# Shaping a nanobody against the helices and strands of ChaB

The nanobody described here covers a mixed surface on the cation transport regulator ChaB. Its binding loops lie across helices that expose aromatic and basic side chains, while its framework rests against neighboring strands and loops rich in charged residues.

The target sequence is: MPYKTNKDLPENVKNHLPKHAQDIFREAFNHAHEEYSDPSKRRDPDEELDTVCFKVAWAAVHNKYEKGEDKDWHRF

The starting nanobody is: QLQLVESGGGLVQAGGSMRLSCAASRNDGILAIGWHRQAPGKQRELVAKIVDDKTFYADSVKGRFTISRDNTKNTVYLQMNSLKVEDTAVYYCAAGLINDPDTYWGQGTQVTVSS

Co-folded model of the target and the binder:
Amino acid sequence: MPYKTNKDLPENVKNHLPKHAQDIFREAFNHAHEEYSDPSKRRDPDEELDTVCFKVAWAAVHNKYEKGEDKDWHRF
Amino acid sequence: QLQLVESGGGLVQAGGSMRLSCAASRNDGILAIGWHRQAPGKQRELVAKIVDDKTFYADSVKGRFTISRDNTKNTVYLQMNSLKVEDTAVYYCAAGLINDPDTYWGQGTQVTVSS
């Protein structure tokens, strides 16, 4: 499990996302890291595991939250 | 940095069709891209989006609107059919990038549906 707590997350995640979005990022990243350790389960088997995990995690964040022009986070 | 430019809005009669375009200044790293709209006196709402090659639609537009993406042109489209007066709004393109917490917004394009 690459990120055990939100404290372990990358600085750009910790410094820029609210706690709930950090939870989403961490859970999605760790789940993808487990599932896609097998390259045959990846959409592109040649893509590196960490790249896949970052794509899944940021996609999960952007699926739930968007930062409005008012600079506030909005849940969908 | 990402710049988004909407086009294709205008006036259309109810029951008609219209296609919006959103040109993106780059294509790589876009994980989420789609359309929101804001009617007068209402909150901005999600209309349709593509997240990691999966599409999502608001219930109010399912079956009438289709989102698609042409990566060769760095462009996302919103095909709007069977338009209703209630679809009148400013339509905004919005995108999210890998490793970037910000949402990038276009300037908006007005869609007006007359009865």

All structures and effects on binding are a prediction model's presumably reasonable guesses, not measurements. Each design is compared with the parent sequence, meaning the best one so far. Numbering runs sequentially along each chain, without an antibody scheme, and residues belong to the nanobody unless assigned to the target.

## CDR2 and CDR3 along the helices

The first design changes Val51 to Thr in CDR2, where valine rests against the target's Ala59 and Asn63. The predicted binding outcome, relative to the parent sequence, is a wash, so valine stays. Threonine meets ChaB's His62 and hydrogen-bonds to its Asn63, but Lys49 loses some contact with that asparagine, perhaps cancelling the benefit.

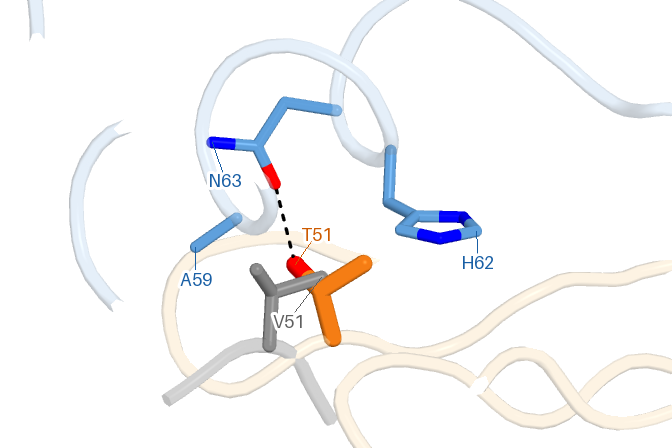
Val51 to Thr, with the old side chain gray, the new one orange, and target residues Ala59, His62 and Asn63 blue. The close-ups each come from a single predicted structure, whose polar contacts are dashed; the discussion ignores those that don't recur across predictions.

Asp100 to Gln alters a CDR3 residue whose backbone hydrogen-bonds to the target's His62. The replacement appears detrimental to predicted binding and is dropped. The model cannot place this nanobody reliably, so the cause remains open.

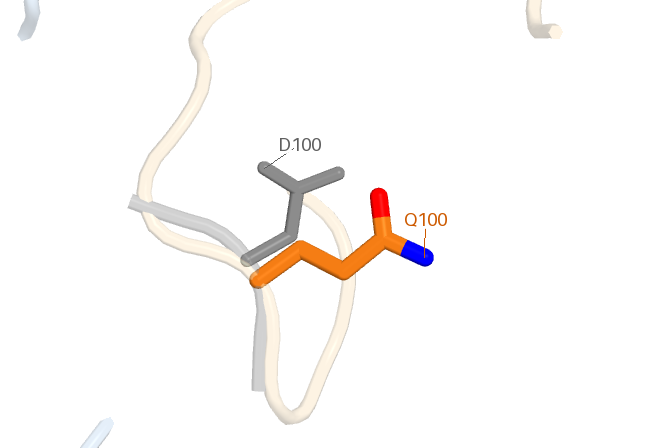
Asp100 to Gln, with no target residue near enough to draw.

Asp52 to Tyr replaces CDR2's salt-bridge partner for ChaB's Arg43. Computed affinity turns out higher, and tyrosine is carried forward. It lies against the target's Lys55 and Val56. That packing presumably outweighs the loss of the bridge and of several framework contacts.

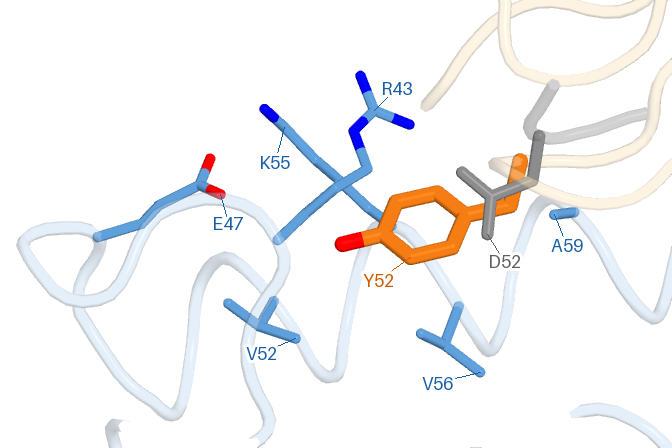
Asp52 to Tyr, near target residues Arg43, Lys55 and Val56.

## CDR1 and CDR3 around the target's Trp58 and His62

Ala32 to Val enlarges a CDR1 residue that only grazes the target's His62. When you put it into the binder, predicted affinity roughly holds, and alanine stays. Valine reaches ChaB's Ala59 and His62, but the extra contact seems to add little.

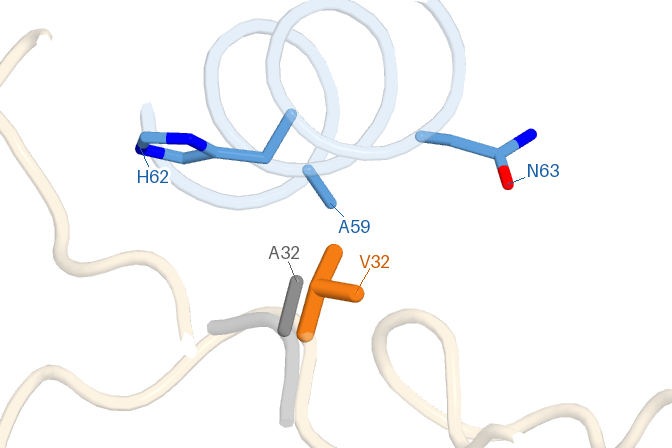
Ala32 to Val, beside target residues Ala59, His62 and Asn63.

Asn99 to Asp puts a charge on a CDR3 residue that touches and hydrogen-bonds to ChaB's Trp58. With this replacement, the complex is expected to form less readily, so asparagine remains. Aspartate keeps the hydrogen bond but loses the packing, and its charge may be costly to shield from water.

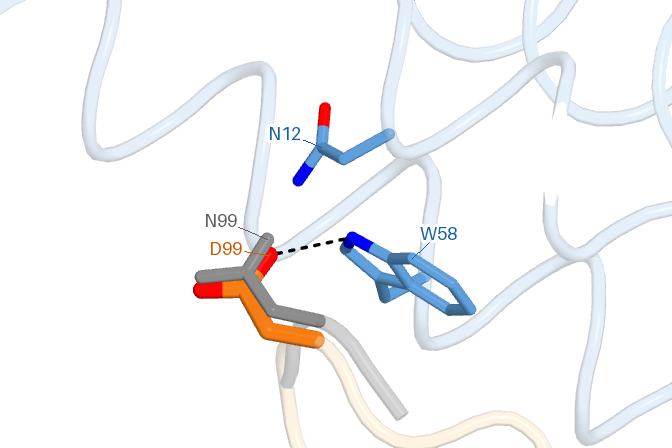
Asn99 to Asp, with target residues Asn12 and Trp58.

The next design pairs Ile98 to Tyr with Asp100 to Gly in CDR3. Isoleucine contacts the target's Lys55 and Trp58, and the aspartate backbone bonds to its His62. Against the parent sequence, the modelled outcome is a gain, and both replacements are kept.

The nanobody shifts, setting Tyr98 against ChaB's Thr51 and Lys55, while Gly100 hardly meets the target. Framework residue His36 regains a hydrogen bond to ChaB's Glu66. The larger ring may cover more helix while glycine lets the loop adjust, but this design cannot separate their contributions.

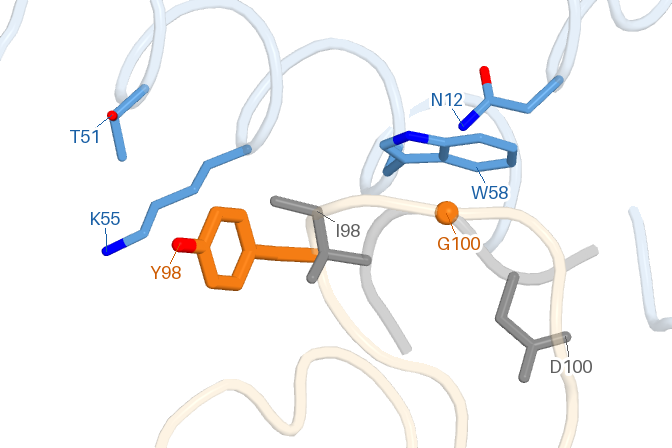
Ile98 to Tyr and Asp100 to Gly, with target residues Asn12, Thr51, Lys55 and Trp58.

Tyr98 to Val puts a short, branched side chain where the ring meets the target's Thr51 and Lys55. It appears strongly detrimental to predicted binding, and tyrosine stays. No dependable arrangement of the complex emerges, though valine is plausibly too small to span this patch.

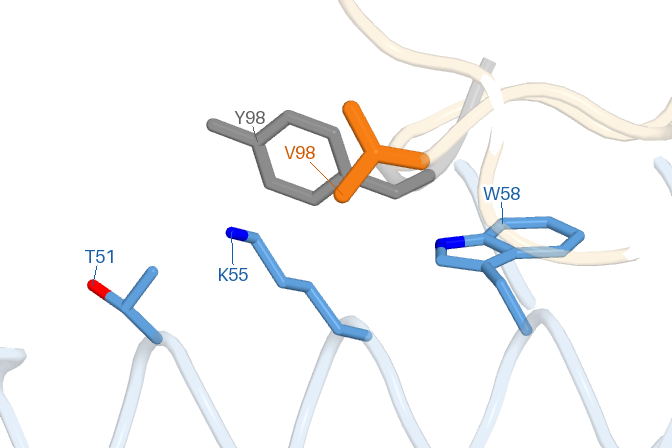
Tyr98 to Val, with target residues Thr51, Lys55 and Trp58.

## The loops around the target's Lys55

Tyr52 to Asp restores the starting residue where tyrosine now touches ChaB's Lys55 and Ala59. Predicted affinity turns out higher, so aspartate enters the parent sequence. The salt bridge to the target's Arg43 returns. The preference here has reversed, probably because the CDR3 replacements have changed how the nanobody sits: a residue's value depends on the rest of the design.

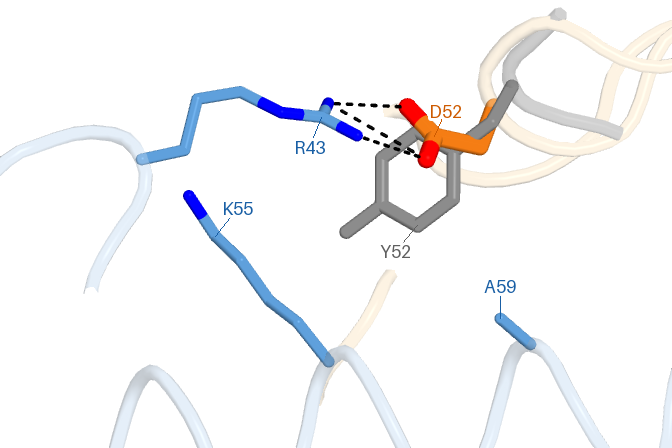
Tyr52 to Asp, with target residues Arg43, Lys55 and Ala59.

Leu31 to Val shortens a CDR1 side chain lying on the target's Trp58 and Ala59. When you make this replacement, computed affinity rises, and valine is kept. It settles against ChaB's Lys55 and Trp58, while Tyr98 reaches the target's Phe54 and Asp102 forms a salt bridge with the target's Lys67. The more compact residue may let CDR3 seat better.

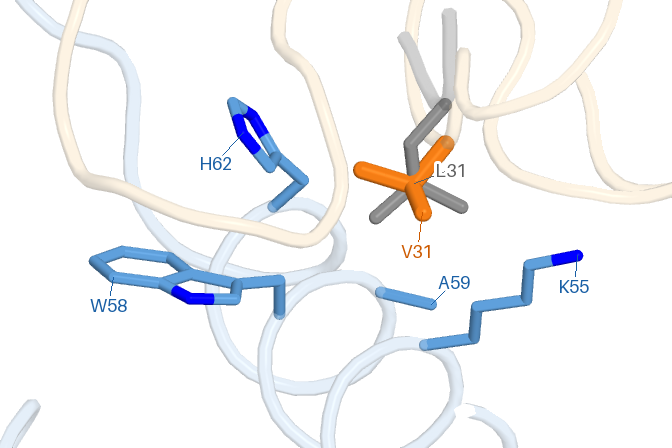
Leu31 to Val, among target residues Lys55, Trp58, Ala59 and His62.

Asn99 to Met replaces a residue that now only brushes ChaB's Asn12 and Trp58. If the binder takes this change, the complex is predicted to form less readily, so it is set aside. Methionine contacts the target's Phe54, but Tyr98 loses ChaB's Thr51 and Phe54, suggesting that the two side chains compete for space.

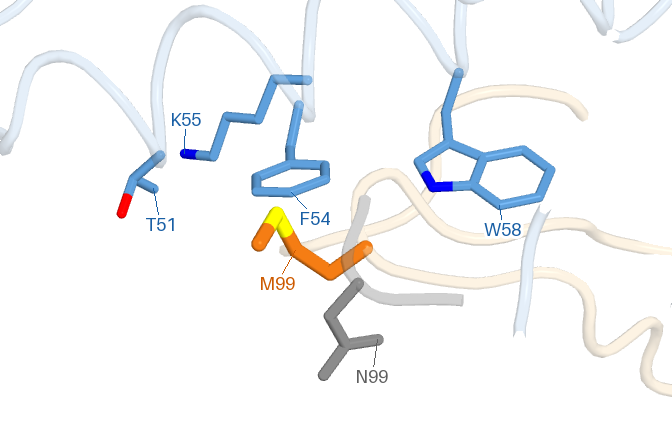
Asn99 to Met, with target residues Thr51, Phe54, Lys55 and Trp58.

Tyr98 to His changes the ring covering the target's Thr51, Phe54 and Lys55, at a position whose backbone bonds to its Trp58. The computed outcome is a large loss, and the parent sequence stands. Histidine retains only ChaB's Lys55, and Val31 slips from its partners. A smaller, more polar ring seems a poor match for this patch.

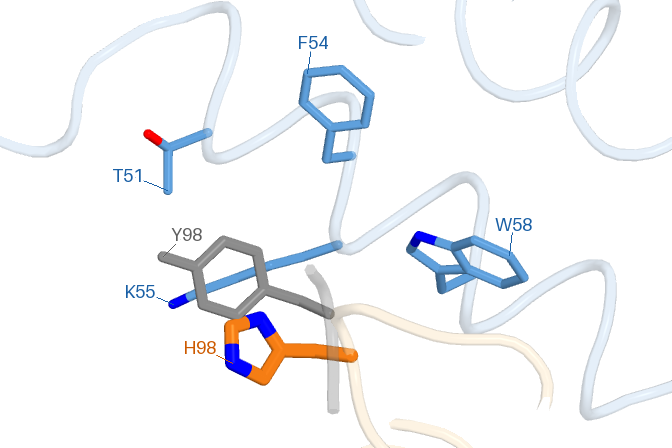
Tyr98 to His, with target residues Thr51, Phe54, Lys55 and Trp58.

## CDR1 and the CDR3 proline

Ala32 to Gln comes together with Pro101 to Ile. Alanine touches ChaB's His62, while proline sits against the target's Asn12, His16 and Trp58 and bonds through its backbone to the target's Lys67. The pair appears highly detrimental to modelled binding, and neither is kept.

Most contacts survive, although Ile101 misses ChaB's Asn12 and Leu46 leaves its Glu66. These differences hardly explain so large a drop. Crowding by glutamine or loss of proline's rigidity could contribute.

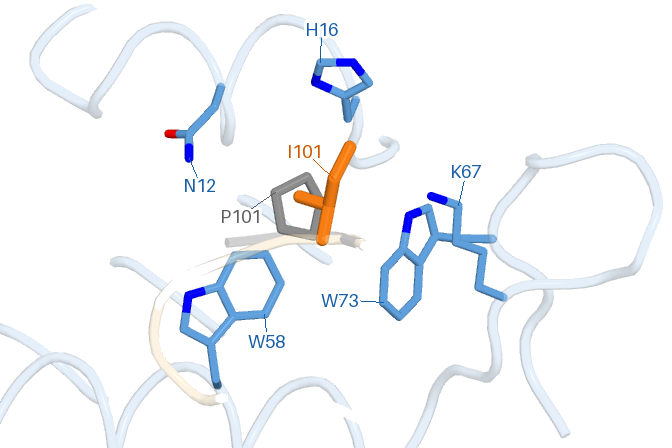
Pro101 to Ile, with target residues Asn12, His16, Trp58, Lys67 and Trp73.

Val31 to Ala trims the side chain that meets the target's Lys55 and Trp58. When you introduce it, predicted affinity falls sharply, so valine stays. Alanine touches only ChaB's Ala59, and the nanobody shifts, trading framework contacts for other hydrogen bonds. With leucine also less favored, this site seems to suit an intermediate size.

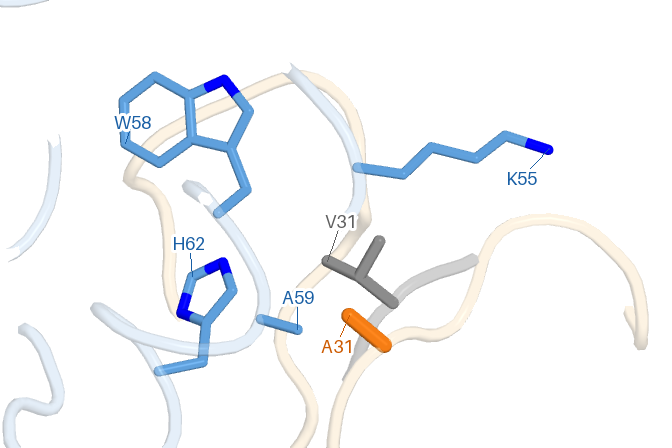
Val31 to Ala, among target residues Lys55, Trp58, Ala59 and His62.

## The base of CDR2 and the flanks of CDR3

Lys49 to Glu reverses a charge in CDR2. Lysine forms a salt bridge with ChaB's Glu66, hydrogen-bonds to the backbone of its His62 and Tyr65, and leans on its Phe76. After this replacement, the complex is expected to form far less readily, and lysine is retained. The variant's placement is uncertain, but glutamate would likely repel the target's Glu66 and could not donate those hydrogen bonds.

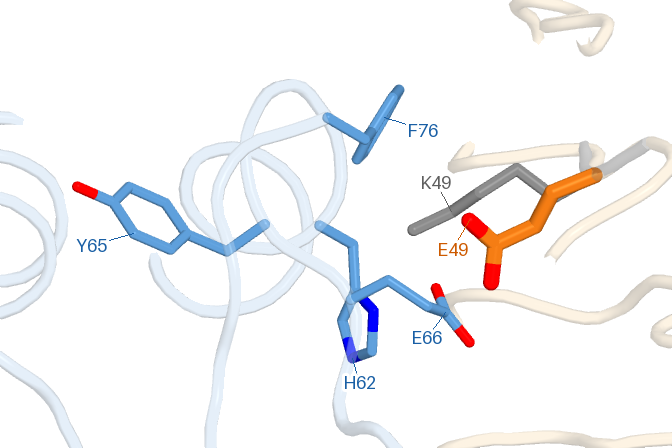
Lys49 to Glu, overlaid on the parent's pose, with target residues His62, Tyr65, Glu66 and Phe76.

Another design combines Tyr98 to Ile with Thr103 to Ser. Tyrosine covers ChaB's Thr51, Phe54 and Lys55, whereas threonine just skims its Lys67. The predicted outcome is a loss, and both are dropped. Isoleucine keeps the backbone bond to the target's Trp58 but packs only against its Lys55, while serine remains peripheral. Position 98 is the likelier cause, given the single replacements there, though serine may contribute.

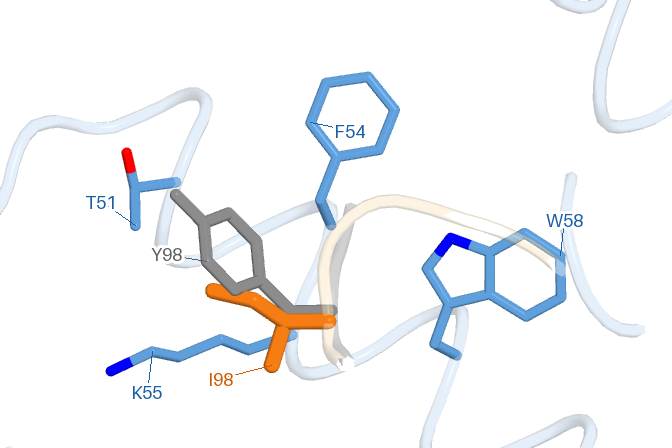
Tyr98 to Ile, with target residues Thr51, Phe54, Lys55 and Trp58.

Leu97 to Phe enlarges a CDR3 residue in faint contact with ChaB's Trp58. It appears about neutral for computed binding, so leucine stays. Phenylalanine scarcely reaches the target either, which may explain the tolerance, even though Asp52 loses its salt bridge.

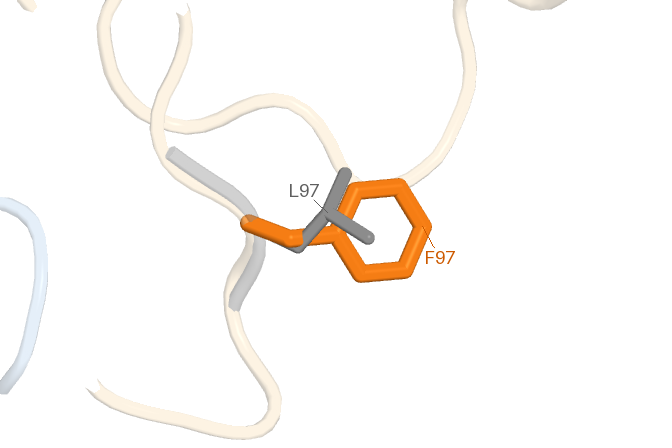
Leu97 to Phe, with no target residue close enough to show.

Lys49 to Arg preserves the positive charge that engages the target's Glu66 and nearby backbone, beside its Phe76. Predicted affinity turns out much lower, and lysine remains. The model finds no trustworthy placement. Taken with the glutamate design, this suggests that charge alone is insufficient and that lysine's compact tip fits where arginine's broad one does not.

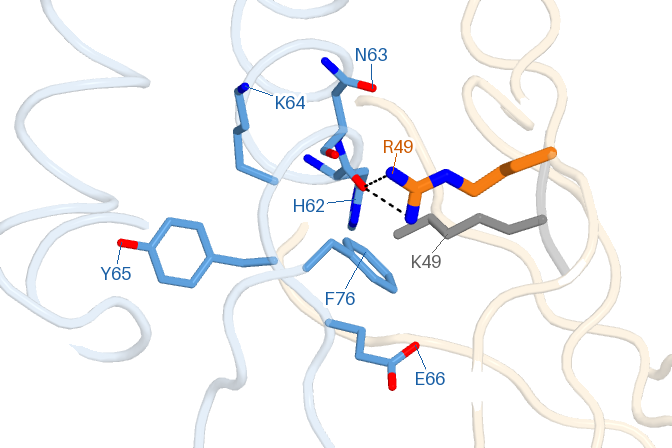
Lys49 to Arg, near target residues His62, Tyr65, Glu66 and Phe76.

## The whole interface

The best design overall carries Leu31 to Val, Ile98 to Tyr and Asp100 to Gly. Its interface is modelled with confidence, and its predicted binding is far better than that of the start.

Its sequence is: QLQLVESGGGLVQAGGSMRLSCAASRNDGIVAIGWHRQAPGKQRELVAKIVDDKTFYADSVKGRFTISRDNTKNTVYLQMNSLKVEDTAVYYCAAGLYNGPDTYWGQGTQVTVSS

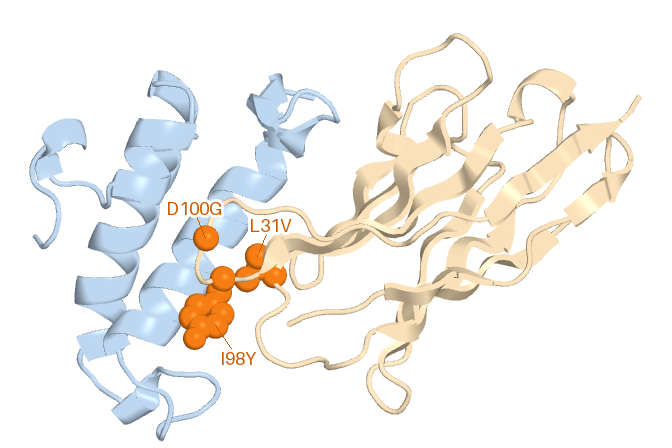
The whole final complex, with ChaB pale blue, the nanobody pale orange, and side chains that differ from the start as orange spheres.

On ChaB's helices, the predictions favor closely fitted packing. Binder position 98 prefers tyrosine's large ring across the target's Thr51, Phe54 and Lys55, and position 31 prefers a valine-sized hydrophobic group against its Lys55 and Trp58. Where helix gives way to strand, they favor lysine at position 49, pairing with ChaB's Glu66 and bonding to its backbone.

Around this core, Asp52 and Asp102 complement the target's Arg43 and Lys67, although the preference at 52 depends on context. Gly100 and Pro101 are reasonable to keep, with support only from paired replacements. The predictions argue against smaller residues at 98, leucine or alanine at 31, glutamate or arginine at 49, aspartate or methionine at 99, and glutamine at 100. They also warn against adding a contact that displaces a well-fitted neighbor.